Client: The target is the divalent-cation tolerance protein CutA from an Acidobacteriota bacterium, possibly one domain of it: MTDNASDKKIVFTTSGTKEEAEDIAWALVERKLAACVNIVALTSIFRWKNEIESSPEFLLIIKTTAAAFERVRDAIKELNSYEMPECIQLPIEAGSEVYLKWIAESVE
The starting binder is a nanobody, numbered sequentially along the chain shown: DVQLQASGGGSVQAGGSLRLSCVASQNLSSTVVMGWYRQVPGSQRERVALIFKSGTVYAGSVEGRFTISRDNAKNSIYLQMNNLKPEDSAVYYCRAGNERDYWGQGTQVTVSS

Modelled complex:
């Protein structure tokens, strides 16, 4: 177990409905793949079949560990209804010691 | 509009088993999340078991004792509850997360010691 920031990661995925986002978030925390998942309503703007689309979606901000990333990625693929769900990892450059320790203690 | 009908509750002694059933009024896509929740009076409704398009997730308190399953031909999900404990006593509700949440009316499970 380590408490430094380099071992902790933020992972993003998106869902088309709030209900699915909440179910995925619950599942990730229940499986101890995430310490916390924030859910944010947003609008996605993207190119699809040569047209620019605008779609309401929900961003899941997943607080986890580097060691758990591959299991988080695999869980997102299993649980998200999208065929190719977003799954990107961001580093945490720094954080409060208490919070980073809590992430490490919550993820297995 | 989807209607869900839950059944299979009852009274049982600790260590016993029950099987809950939930029937949807129409076919639901296999990508619709369905599941079971439970509520004790005075508490918030809590997730017990969810079935996703390709996976299942259980609350830690029931993992290993409860099994959720889905029969698309019958528009149904089930909850097999084994080794029941008094703390499992609650009203059990089924849910389908189609375009919005749909809830069954609930079925009472009472486990006596």
């Amino acid at each position: 177990m380590t408490d430094n920031a380099s071992d902790k990661k933020i992972v993003f995925t998106t869902s088309g409905t709030k209900e699915e986002a909440e179910d995925i978030a619950w599942a990730l925390v229940e499986r101890k793949l995430a310490a916390c998942v924030n859910i944010v309503a947003l609008t996605s703007i993207f190119r699809w079949k040569n047209e620019i689309e605008s779609s309401p979606e929900f961003l899941l901000i997943i607080k986890t560990t580097a060691a758990a990333f591959e299991r988080v990625r695999d869980a997102i693929k299993e649980l998200n209804s999208y065929e190719m769900p977003e799954c990107i990892q961001l580093p945490i450059e720094a954080g409060s010691e208490v919070y980073l320790k809590w992430i490490a203690e919550s993820v297995e | 509009d989807v209607q869900l009908q839950a059944s299979g509750g009852g009274s049982v002694q600790a260590g016993g088993s029950l099987r809950l059933s939930c029937v949807a009024s129409q076919n639901l896509s296999s990508t619709v999340v369905m599941g079971w929740y439970r509520q004790v009076p005075g508490s918030q409704r809590e997730r017990v078991a969810l079935i996703f398009k390709s996976g299942t997730v259980y609350a830690g308190s029931v993992e290993g004792r409860f099994t959720i399953s889905r029969d698309n031909a019958k528009n149904s999900i089930y909850l097999q509850m084994n080794n029941l404990k008094p703390e499992d006593s609650a009203v059990y509700y089924c849910r389908a997360g189609n375009e919005r949440d749909y809830w069954g009316q609930g079925t009472q499970v009472t486990v006596s010691s």

Consultant: Structures and outcomes alike are computed, not measured: binding is judged from modelled complexes and how good their interfaces look.

Client: Take F52L + K53R + D101F. In CDR2, F52 lies against the target's D23, A27 and L79, while K53's side chain hydrogen-bonds to the backbone of N80 and Y82 and touches S81. D101, in CDR3, sits near E19, another acid. How does this variant do?

Consultant: Predicted affinity falls sharply, and the starting design remains the current lead. The model finds no dependable placement, so there are no new contacts to read. Leucine lacks phenylalanine's flat ring, which may cost contact with the target; removing the acid at 101 doesn't rescue the trio.

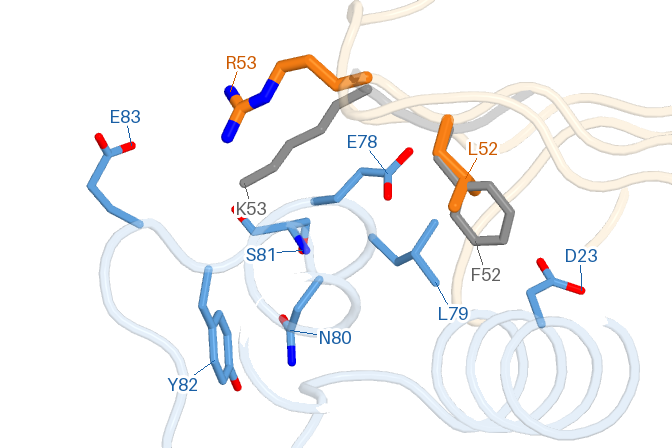
K53R and F52L near the target's L79, N80 and S81, with the old side chains gray, the new ones orange and the target blue; the variant is laid onto the earlier design's pose. These views use one predicted model apiece and draw its polar contacts as dashes; a bond that most other predictions lack is treated as absent in the text.

Client: And V32T + G55A + D101T? V32, in CDR1, has no steady target contact, G55 in CDR2 only brushes E78, and D101 is still the acid near E19.

Consultant: This variant ranks higher, a plain gain, and becomes the current lead. T32 now rests on the target's S81, A55 lightly meets R31, E78 and L79, and T101 grazes E19. Elsewhere, F52 reaches I24, K53 adds a hydrogen bond to K77's backbone, and S54 and E78 pair backbone to backbone, though T56 loses its backbone hydrogen bond to R31. Relief of the like charges at E19 fits the gain, but the three substitutions can't be separated.

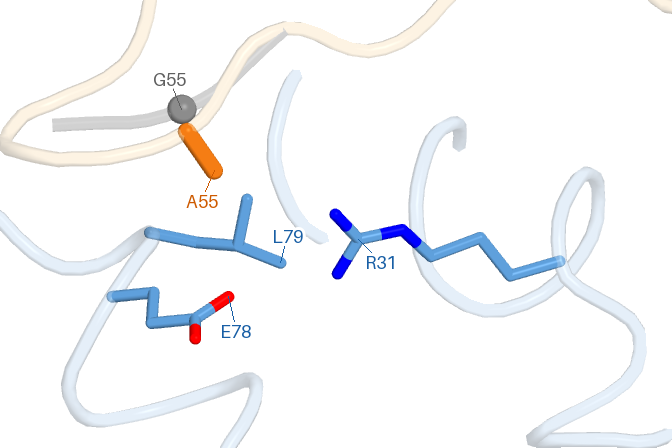
G55A beside the target's R31, E78 and L79.

Client: From that lead, try L50D + S54D + T101V. L50, in CDR2, covers the target's D23 and W26; S54 holds its backbone pairing with E78; T101 grazes E19.

Consultant: Predicted affinity drops a long way, so the lead stands. The nanobody moves to a different pose, where D50 lies against the target's V98, D54 faces the like charge of E105, and V101 has no steady contact. Two new acids probably suit the original site badly, since D23 and E78 are already negative there.

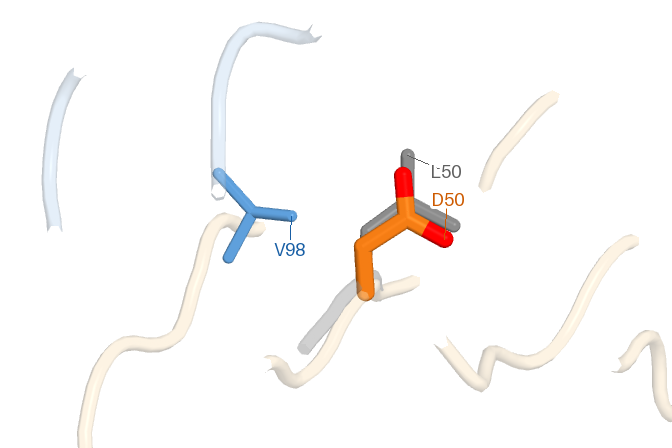
L50D near the target's V98, with the old binder laid onto the new pose.

Client: What about V33P + F52Y + N98Y? V33, in CDR1, lightly meets the target's E19, E20 and D23. F52 now covers D23, I24, A27 and L79, and N98, in CDR3, grazes T17.

Consultant: It ranks far lower than the current lead, with no reliable arrangement to interpret. Tyrosine keeps the ring at 52 but adds a polar hydroxyl, which may sit poorly among I24, A27 and L79. Proline also stiffens the CDR1 loop, so the blame can't be assigned.

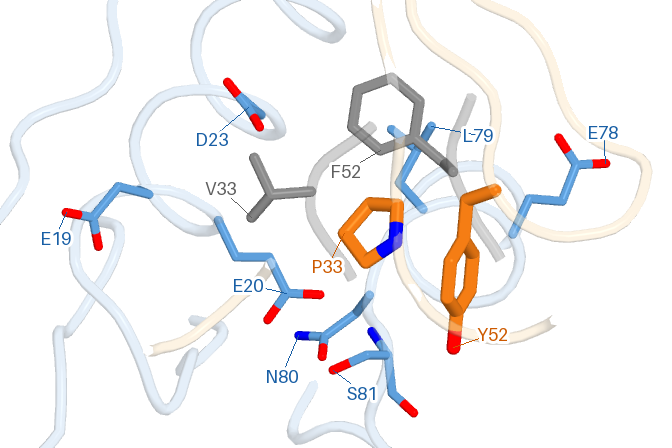
F52Y and V33P near the target's E19, E20, D23 and L79, with the variant laid onto the earlier design's pose.

Client: Next, V57L + R95I + T101Y. V57, in CDR2, rests on the target's W26 and A27; R95, in CDR3, forms a salt bridge with D23; T101 is near E19.

Consultant: Predicted affinity falls steeply, and no trustworthy pose emerges. The likeliest chemical cost is at 95: isoleucine carries no charge, so it can't pair with D23. The effects of V57L and T101Y remain hidden inside the combination.

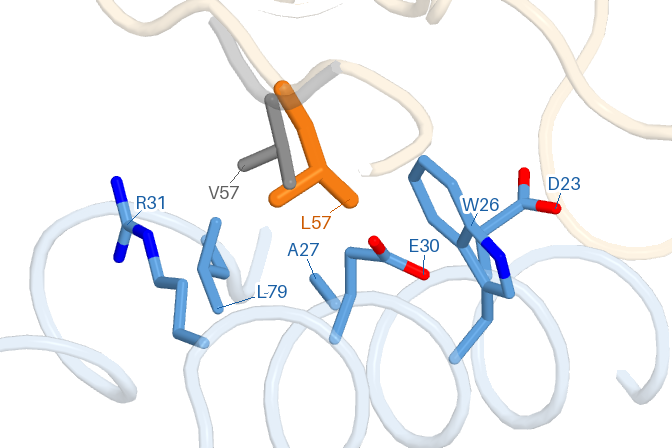
V57L near the target's W26, A27, R31 and L79, with the variant laid onto the earlier design's pose.

Client: Suppose V57 becomes isoleucine instead, in V57I + E99R + R100D. In CDR3, E99 lightly touches the target's T17 and R100 has no steady contact.

Consultant: This variant ranks lower, a plain loss rather than a collapse. I57 touches R31 and L79 as well as W26 and A27, and R99 settles against T17, while D100 still contacts nothing steadily. Yet F52 loses I24, and S54 loses its backbone pairing with E78. Those losses may outweigh the extra reach, though the contacts don't show which substitution causes them.

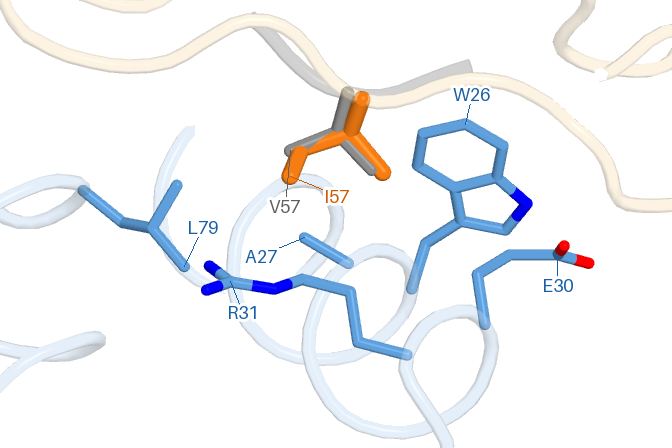
V57I near the target's W26, A27, R31 and L79.

Client: How about larger side chains across CDR2, with L50W + S54R + Y58R? L50 covers the target's D23 and W26, S54 pairs with E78 through its backbone, and Y58 lightly meets W26 and E30.

Consultant: Predicted affinity falls by a large margin, and the model offers no secure binding mode. Arginine could in principle attract E30 or E78, but any such benefit doesn't carry the variant. Too much bulk for a close-fitting surface is a reasonable inference.

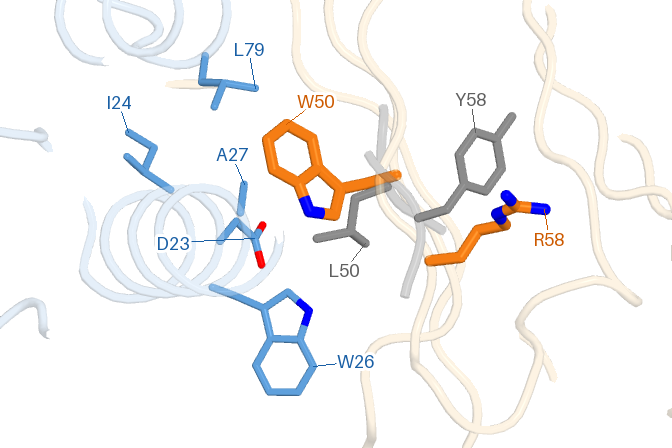
L50W and Y58R near the target's D23, I24, W26, A27 and L79.

Client: Does S54R do any better in other company, as T31N + S54R + N98D? T31, in CDR1, has no steady target contact, S54 still pairs with E78, and N98 grazes T17.

Consultant: No, it also ranks far below the current lead, again without a pose worth reading. Arginine is much larger than serine, so crowding beside E78 is plausible in both variants. Still, S54R has not been tried alone, and N98D adds an acid close to an acidic stretch of the target.

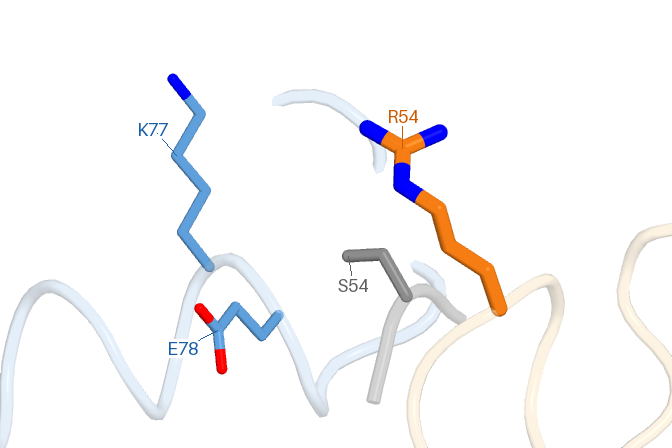
S54R near the target's K77 and E78, with the variant laid onto the earlier design's pose.

Client: Now F52I + K53N + R95S. F52 covers the target's D23, I24, A27 and L79. K53's side chain hydrogen-bonds to the backbone of K77, N80 and Y82 and touches S81, and R95 pairs with D23.

Consultant: The predicted loss is large, and the complex can't be placed with any assurance. Asparagine and serine are shorter and uncharged, so they probably can't replace the reach of K53 or the salt bridge of R95. Isoleucine also gives up the aromatic ring, leaving three changed contact points at once.

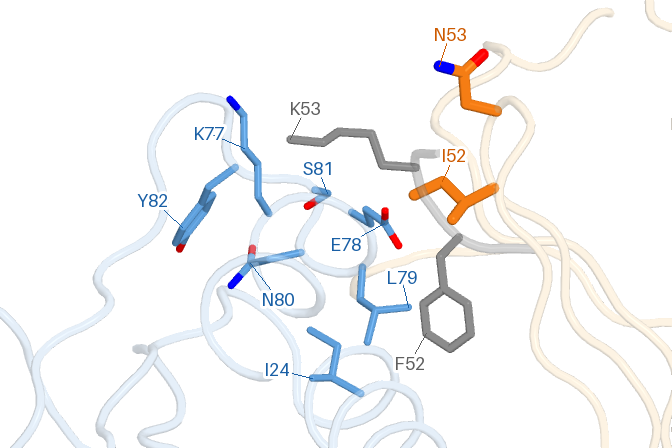
F52I and K53N near the target's I24, K77, L79, N80 and Y82, with the variant laid onto the earlier design's pose.

Client: Then S54G + A59N + T101K. S54 is the backbone partner of the target's E78, A59 in CDR2 lightly meets W26 and E30, and T101 is beside E19, where lysine would bring an opposite charge.

Consultant: Even so, predicted affinity falls far. No settled interface is available, and the earlier contacts don't explain the result well, because glycine still has a backbone that could pair with E78. Its added flexibility is one possible cost. The favorable charge offered to E19 is evidently not enough to offset the rest.

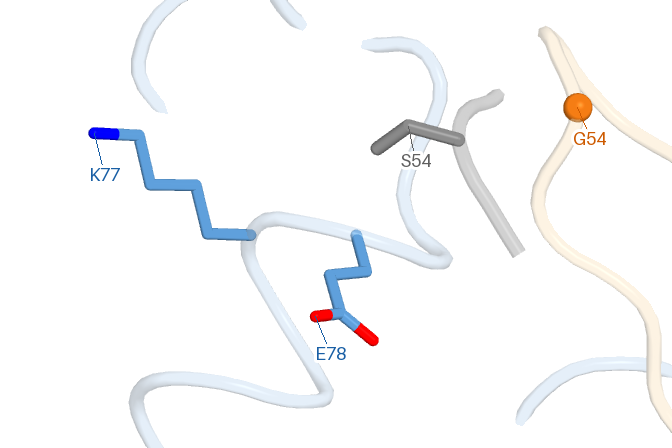
S54G near the target's K77 and E78, with the variant laid onto the earlier design's pose.

Client: What happens with T32V + A55G + N98Y? Two of these restore starting residues: T32 rests on the target's S81, and A55 lightly meets R31, E78 and L79. N98 grazes T17.

Consultant: The variant ranks lower, again plainly rather than drastically. V32 has no steady contact and G55 only skims E78, while Y98 lies against E19 and E20. T56 regains its backbone hydrogen bond to R31, but F52 loses I24, K53 loses K77's backbone, and S54 loses its pairing with E78. Valine can't offer threonine's hydroxyl near S81, which may contribute; the new tyrosine contacts don't make up the difference.

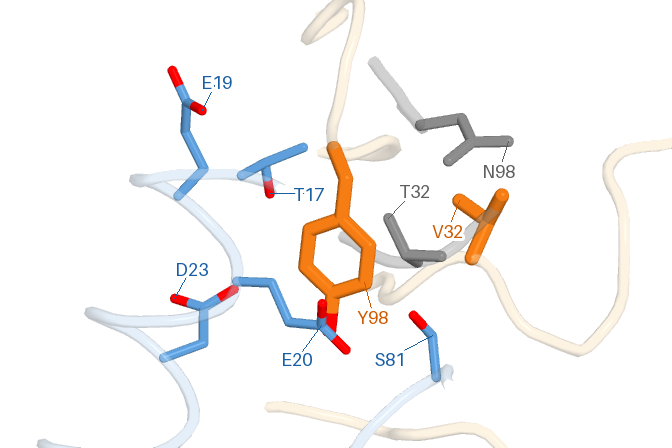
N98Y and T32V near the target's T17, E19, E20, D23 and S81.

Client: Try T32V + K53P + R95Y. The old residues are T32 on the target's S81, K53 reaching the backbone of K77, N80 and Y82, and R95 in its salt bridge with D23.

Consultant: Predicted affinity drops heavily. Neither V32 nor P53 keeps a steady contact, and S54 loses its pairing with E78. Y95 does hydrogen-bond to D23 and rest against it, V33 also meets D23, and V57 gains E30. Proline has no long, charged side chain to replace lysine's hydrogen bonds, a likely part of the loss, and the uncharged tyrosine gives D23 no salt bridge.

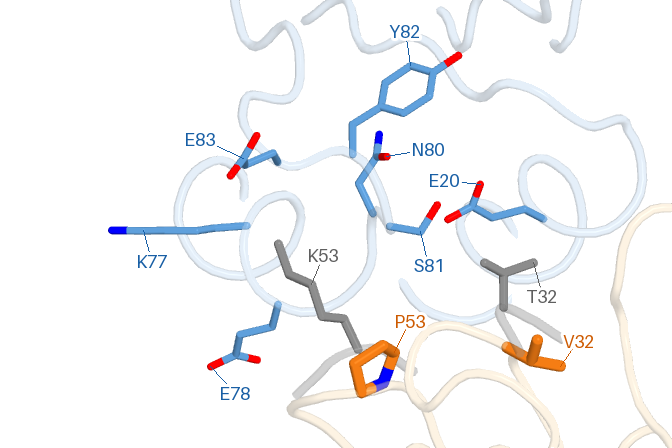
K53P and T32V near the target's K77, N80, S81 and Y82.

Client: And T32V + F52D + A55V? T32 touches the target's S81, F52 covers D23, I24, A27 and L79, and A55 has light contacts with R31, E78 and L79.

Consultant: It ranks far lower, and the predicted placement is too uncertain to describe. Aspartate replaces a greasy ring with a negative charge close to D23, so repulsion and lost hydrophobic contact are both expected. Whether valine at 55 is also too bulky can't be told from this combination.

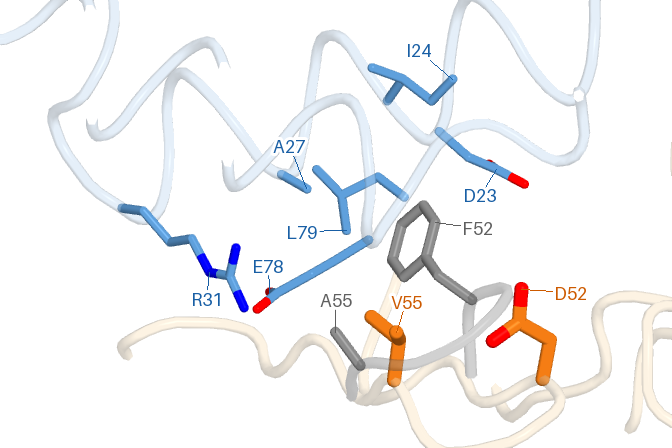
F52D and A55V near the target's D23, I24, A27, E78 and L79, with the variant laid onto the earlier design's pose.

Client: Consider L50Y + F52V + E99T. L50 covers the target's D23 and W26, F52 spans D23, I24, A27 and L79, and E99 brushes T17.

Consultant: Predicted affinity falls sharply, despite several new contacts. Y50 keeps D23 and W26 and adds a hydrogen bond to D23's backbone; T101 hydrogen-bonds to E19, A59 reaches W26, and T56 regains R31. T99 still only brushes T17. But V52 touches only L79, K53 loses Y82's backbone, and S54 loses its pairing with E78. Valine is probably too small to cover what phenylalanine covers.

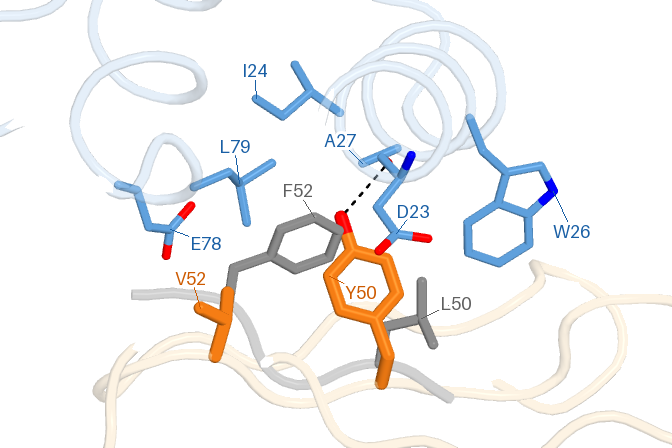
L50Y and F52V near the target's D23, I24, W26, A27 and L79.

Client: What if all three greasy CDR2 residues stay greasy, as L50I + F52I + V57M? Between them, L50, F52 and V57 cover the target's D23, I24, W26, A27 and L79.

Consultant: The variant still ranks far below the lead, with no firm pose. Hydrophobic character alone therefore seems insufficient: the shapes of these side chains probably matter too, including the aromatic ring lost at 52.

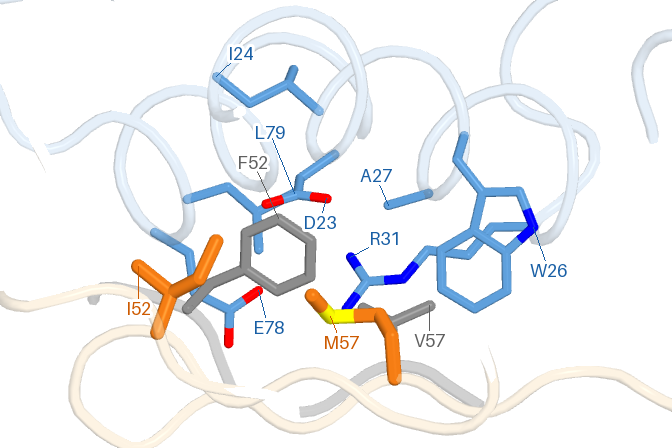
V57M and F52I near the target's D23, I24, W26, A27 and L79.

Client: Then T56D + N98S + E99D. T56 lightly touches the target's R31, and N98 and E99 both graze T17.

Consultant: This one ranks higher, a plain improvement, and becomes the current lead. D56 has no steady contact, while S98 and D99 lightly touch E19 as well as T17. S54 now also rests against E78. These modest changes don't really explain the gain, and no single substitution can claim it.

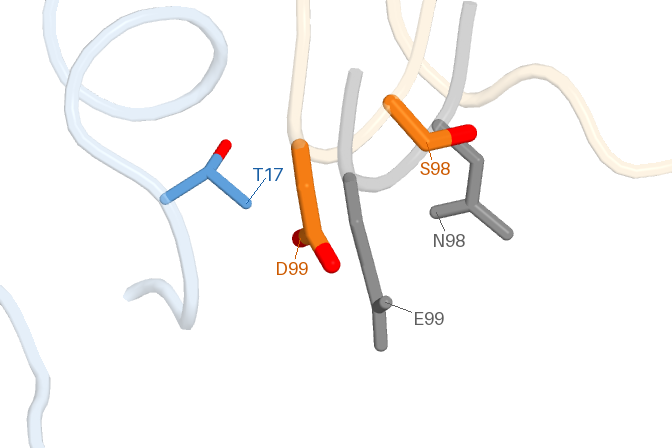
N98S and E99D near the target's T17.

Client: Starting from this new lead, what does F52L + V57N + S98M do? F52 covers the target's D23, I24, A27 and L79, V57 rests on W26, A27 and R31, and S98 grazes T17 and E19.

Consultant: Predicted affinity falls a long way, and the interface can't be resolved with confidence. Asparagine is polar where valine meets the broad face of W26, a probable mismatch. F52L also removes the ring, so the two CDR2 changes may both contribute.

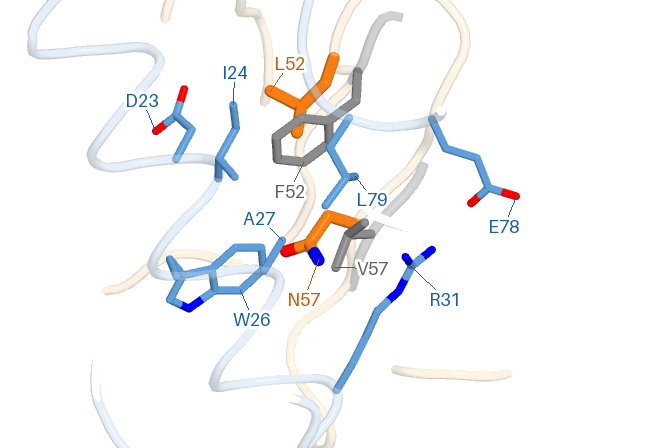
F52L and V57N near the target's D23, W26, A27, R31 and L79, with the variant laid onto the earlier design's pose.

Client: Would V57T + Y58R + D99L fare differently? V57 has the same three partners, Y58 lightly meets the target's W26 and E30, and D99 grazes T17 and E19.

Consultant: It too ranks far lower, and no credible set of new contacts comes with it. Threonine is close to valine in size but more polar, so it may suit W26 and A27 less well. Leucine at 99 and arginine at 58 could matter equally.

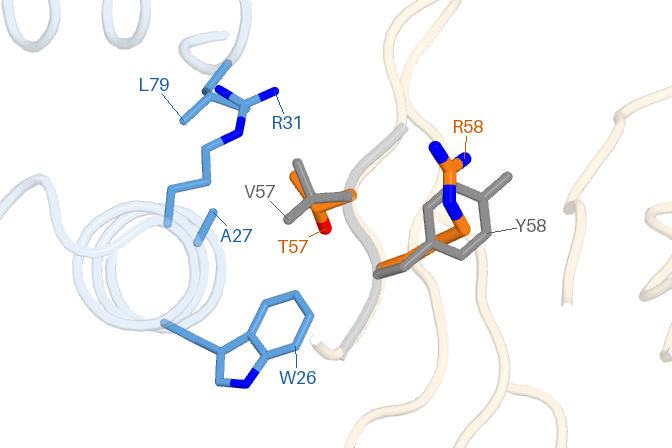
V57T and Y58R near the target's W26, A27, R31 and L79, with the variant laid onto the earlier design's pose.

Client: And L50M + V57A + Y58N? L50 covers the target's D23 and W26, V57 rests on W26, A27 and R31, and Y58 lightly meets W26 and E30.

Consultant: Predicted affinity again drops steeply, leaving no solid pose. Alanine is smaller than valine and asparagine lacks tyrosine's ring, so W26 is probably less well covered. The lead is unchanged.

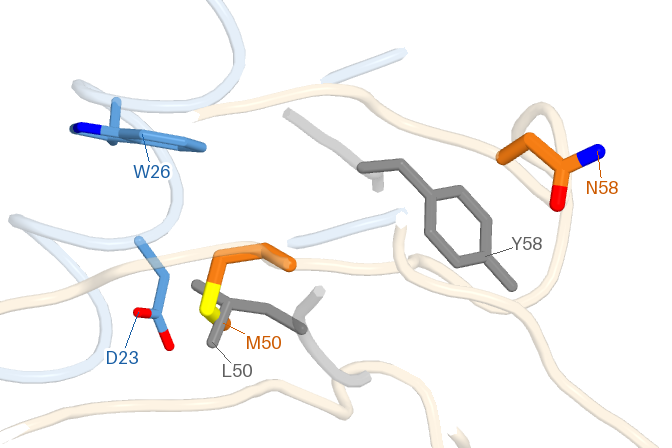
L50M and Y58N near the target's D23 and W26.

Client: Which design is best overall, then?

Consultant: The one carrying V32T + G55A + D101T and T56D + N98S + E99D. It ranks far higher than the start, with a confidently predicted interface, though whether it really binds is unknown. Its sequence is: DVQLQASGGGSVQAGGSLRLSCVASQNLSSTTVMGWYRQVPGSQRERVALIFKSADVYAGSVEGRFTISRDNAKNSIYLQMNNLKPEDSAVYYCRAGSDRTYWGQGTQVTVSS

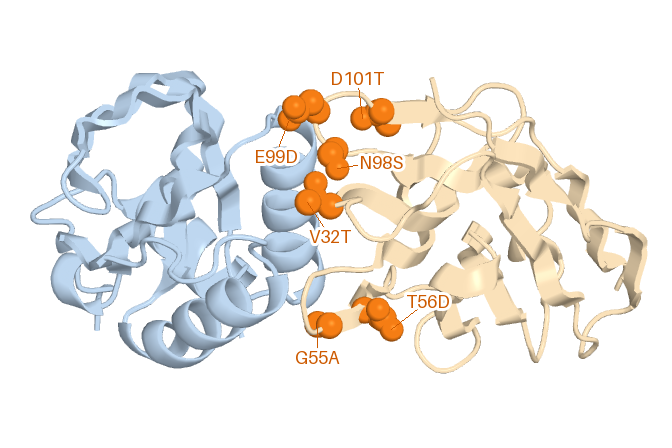
The whole final complex, with the target pale blue, the binder pale orange and the side chains that differ from the start shown as orange spheres.

Client: What does this target want from a binder?

Consultant: The predictions favor a compact, greasy CDR2 core. L50, F52 and V57 cover D23, I24, W26, A27, R31 and L79, and every replacement tried at these positions ranks lower, usually by far. Keep the aromatic ring at 52, and avoid acids at 50 and 52. Being hydrophobic is not enough, as the isoleucine and methionine variants suggest.

Around that core, the target's D23 favors positive partners. R95 and the framework residue R47 both form salt bridges with it; isoleucine, serine and tyrosine at 95 all appear in sharp losses, while R47 is untested. At 53, a long lysine suits the exposed backbone of K77, N80 and Y82, and arginine, asparagine and proline all come with large drops. Serine is favored at 54, beside E78. G60's backbone hydrogen bond to E30 is also worth preserving, though it is untested.

At the edges, small residues do best: threonine at 32 near S81, alanine at 55, serine at 98, and threonine at 101, where the original acid faced E19. Bulky residues at 98 and 101 appear only in losing variants. Acids aren't barred everywhere, since the lead carries D56 and D99, but their benefit is unexplained.

One doubt covers all of this: every variant combines three substitutions, so these are preferences supported by patterns, not isolated effects.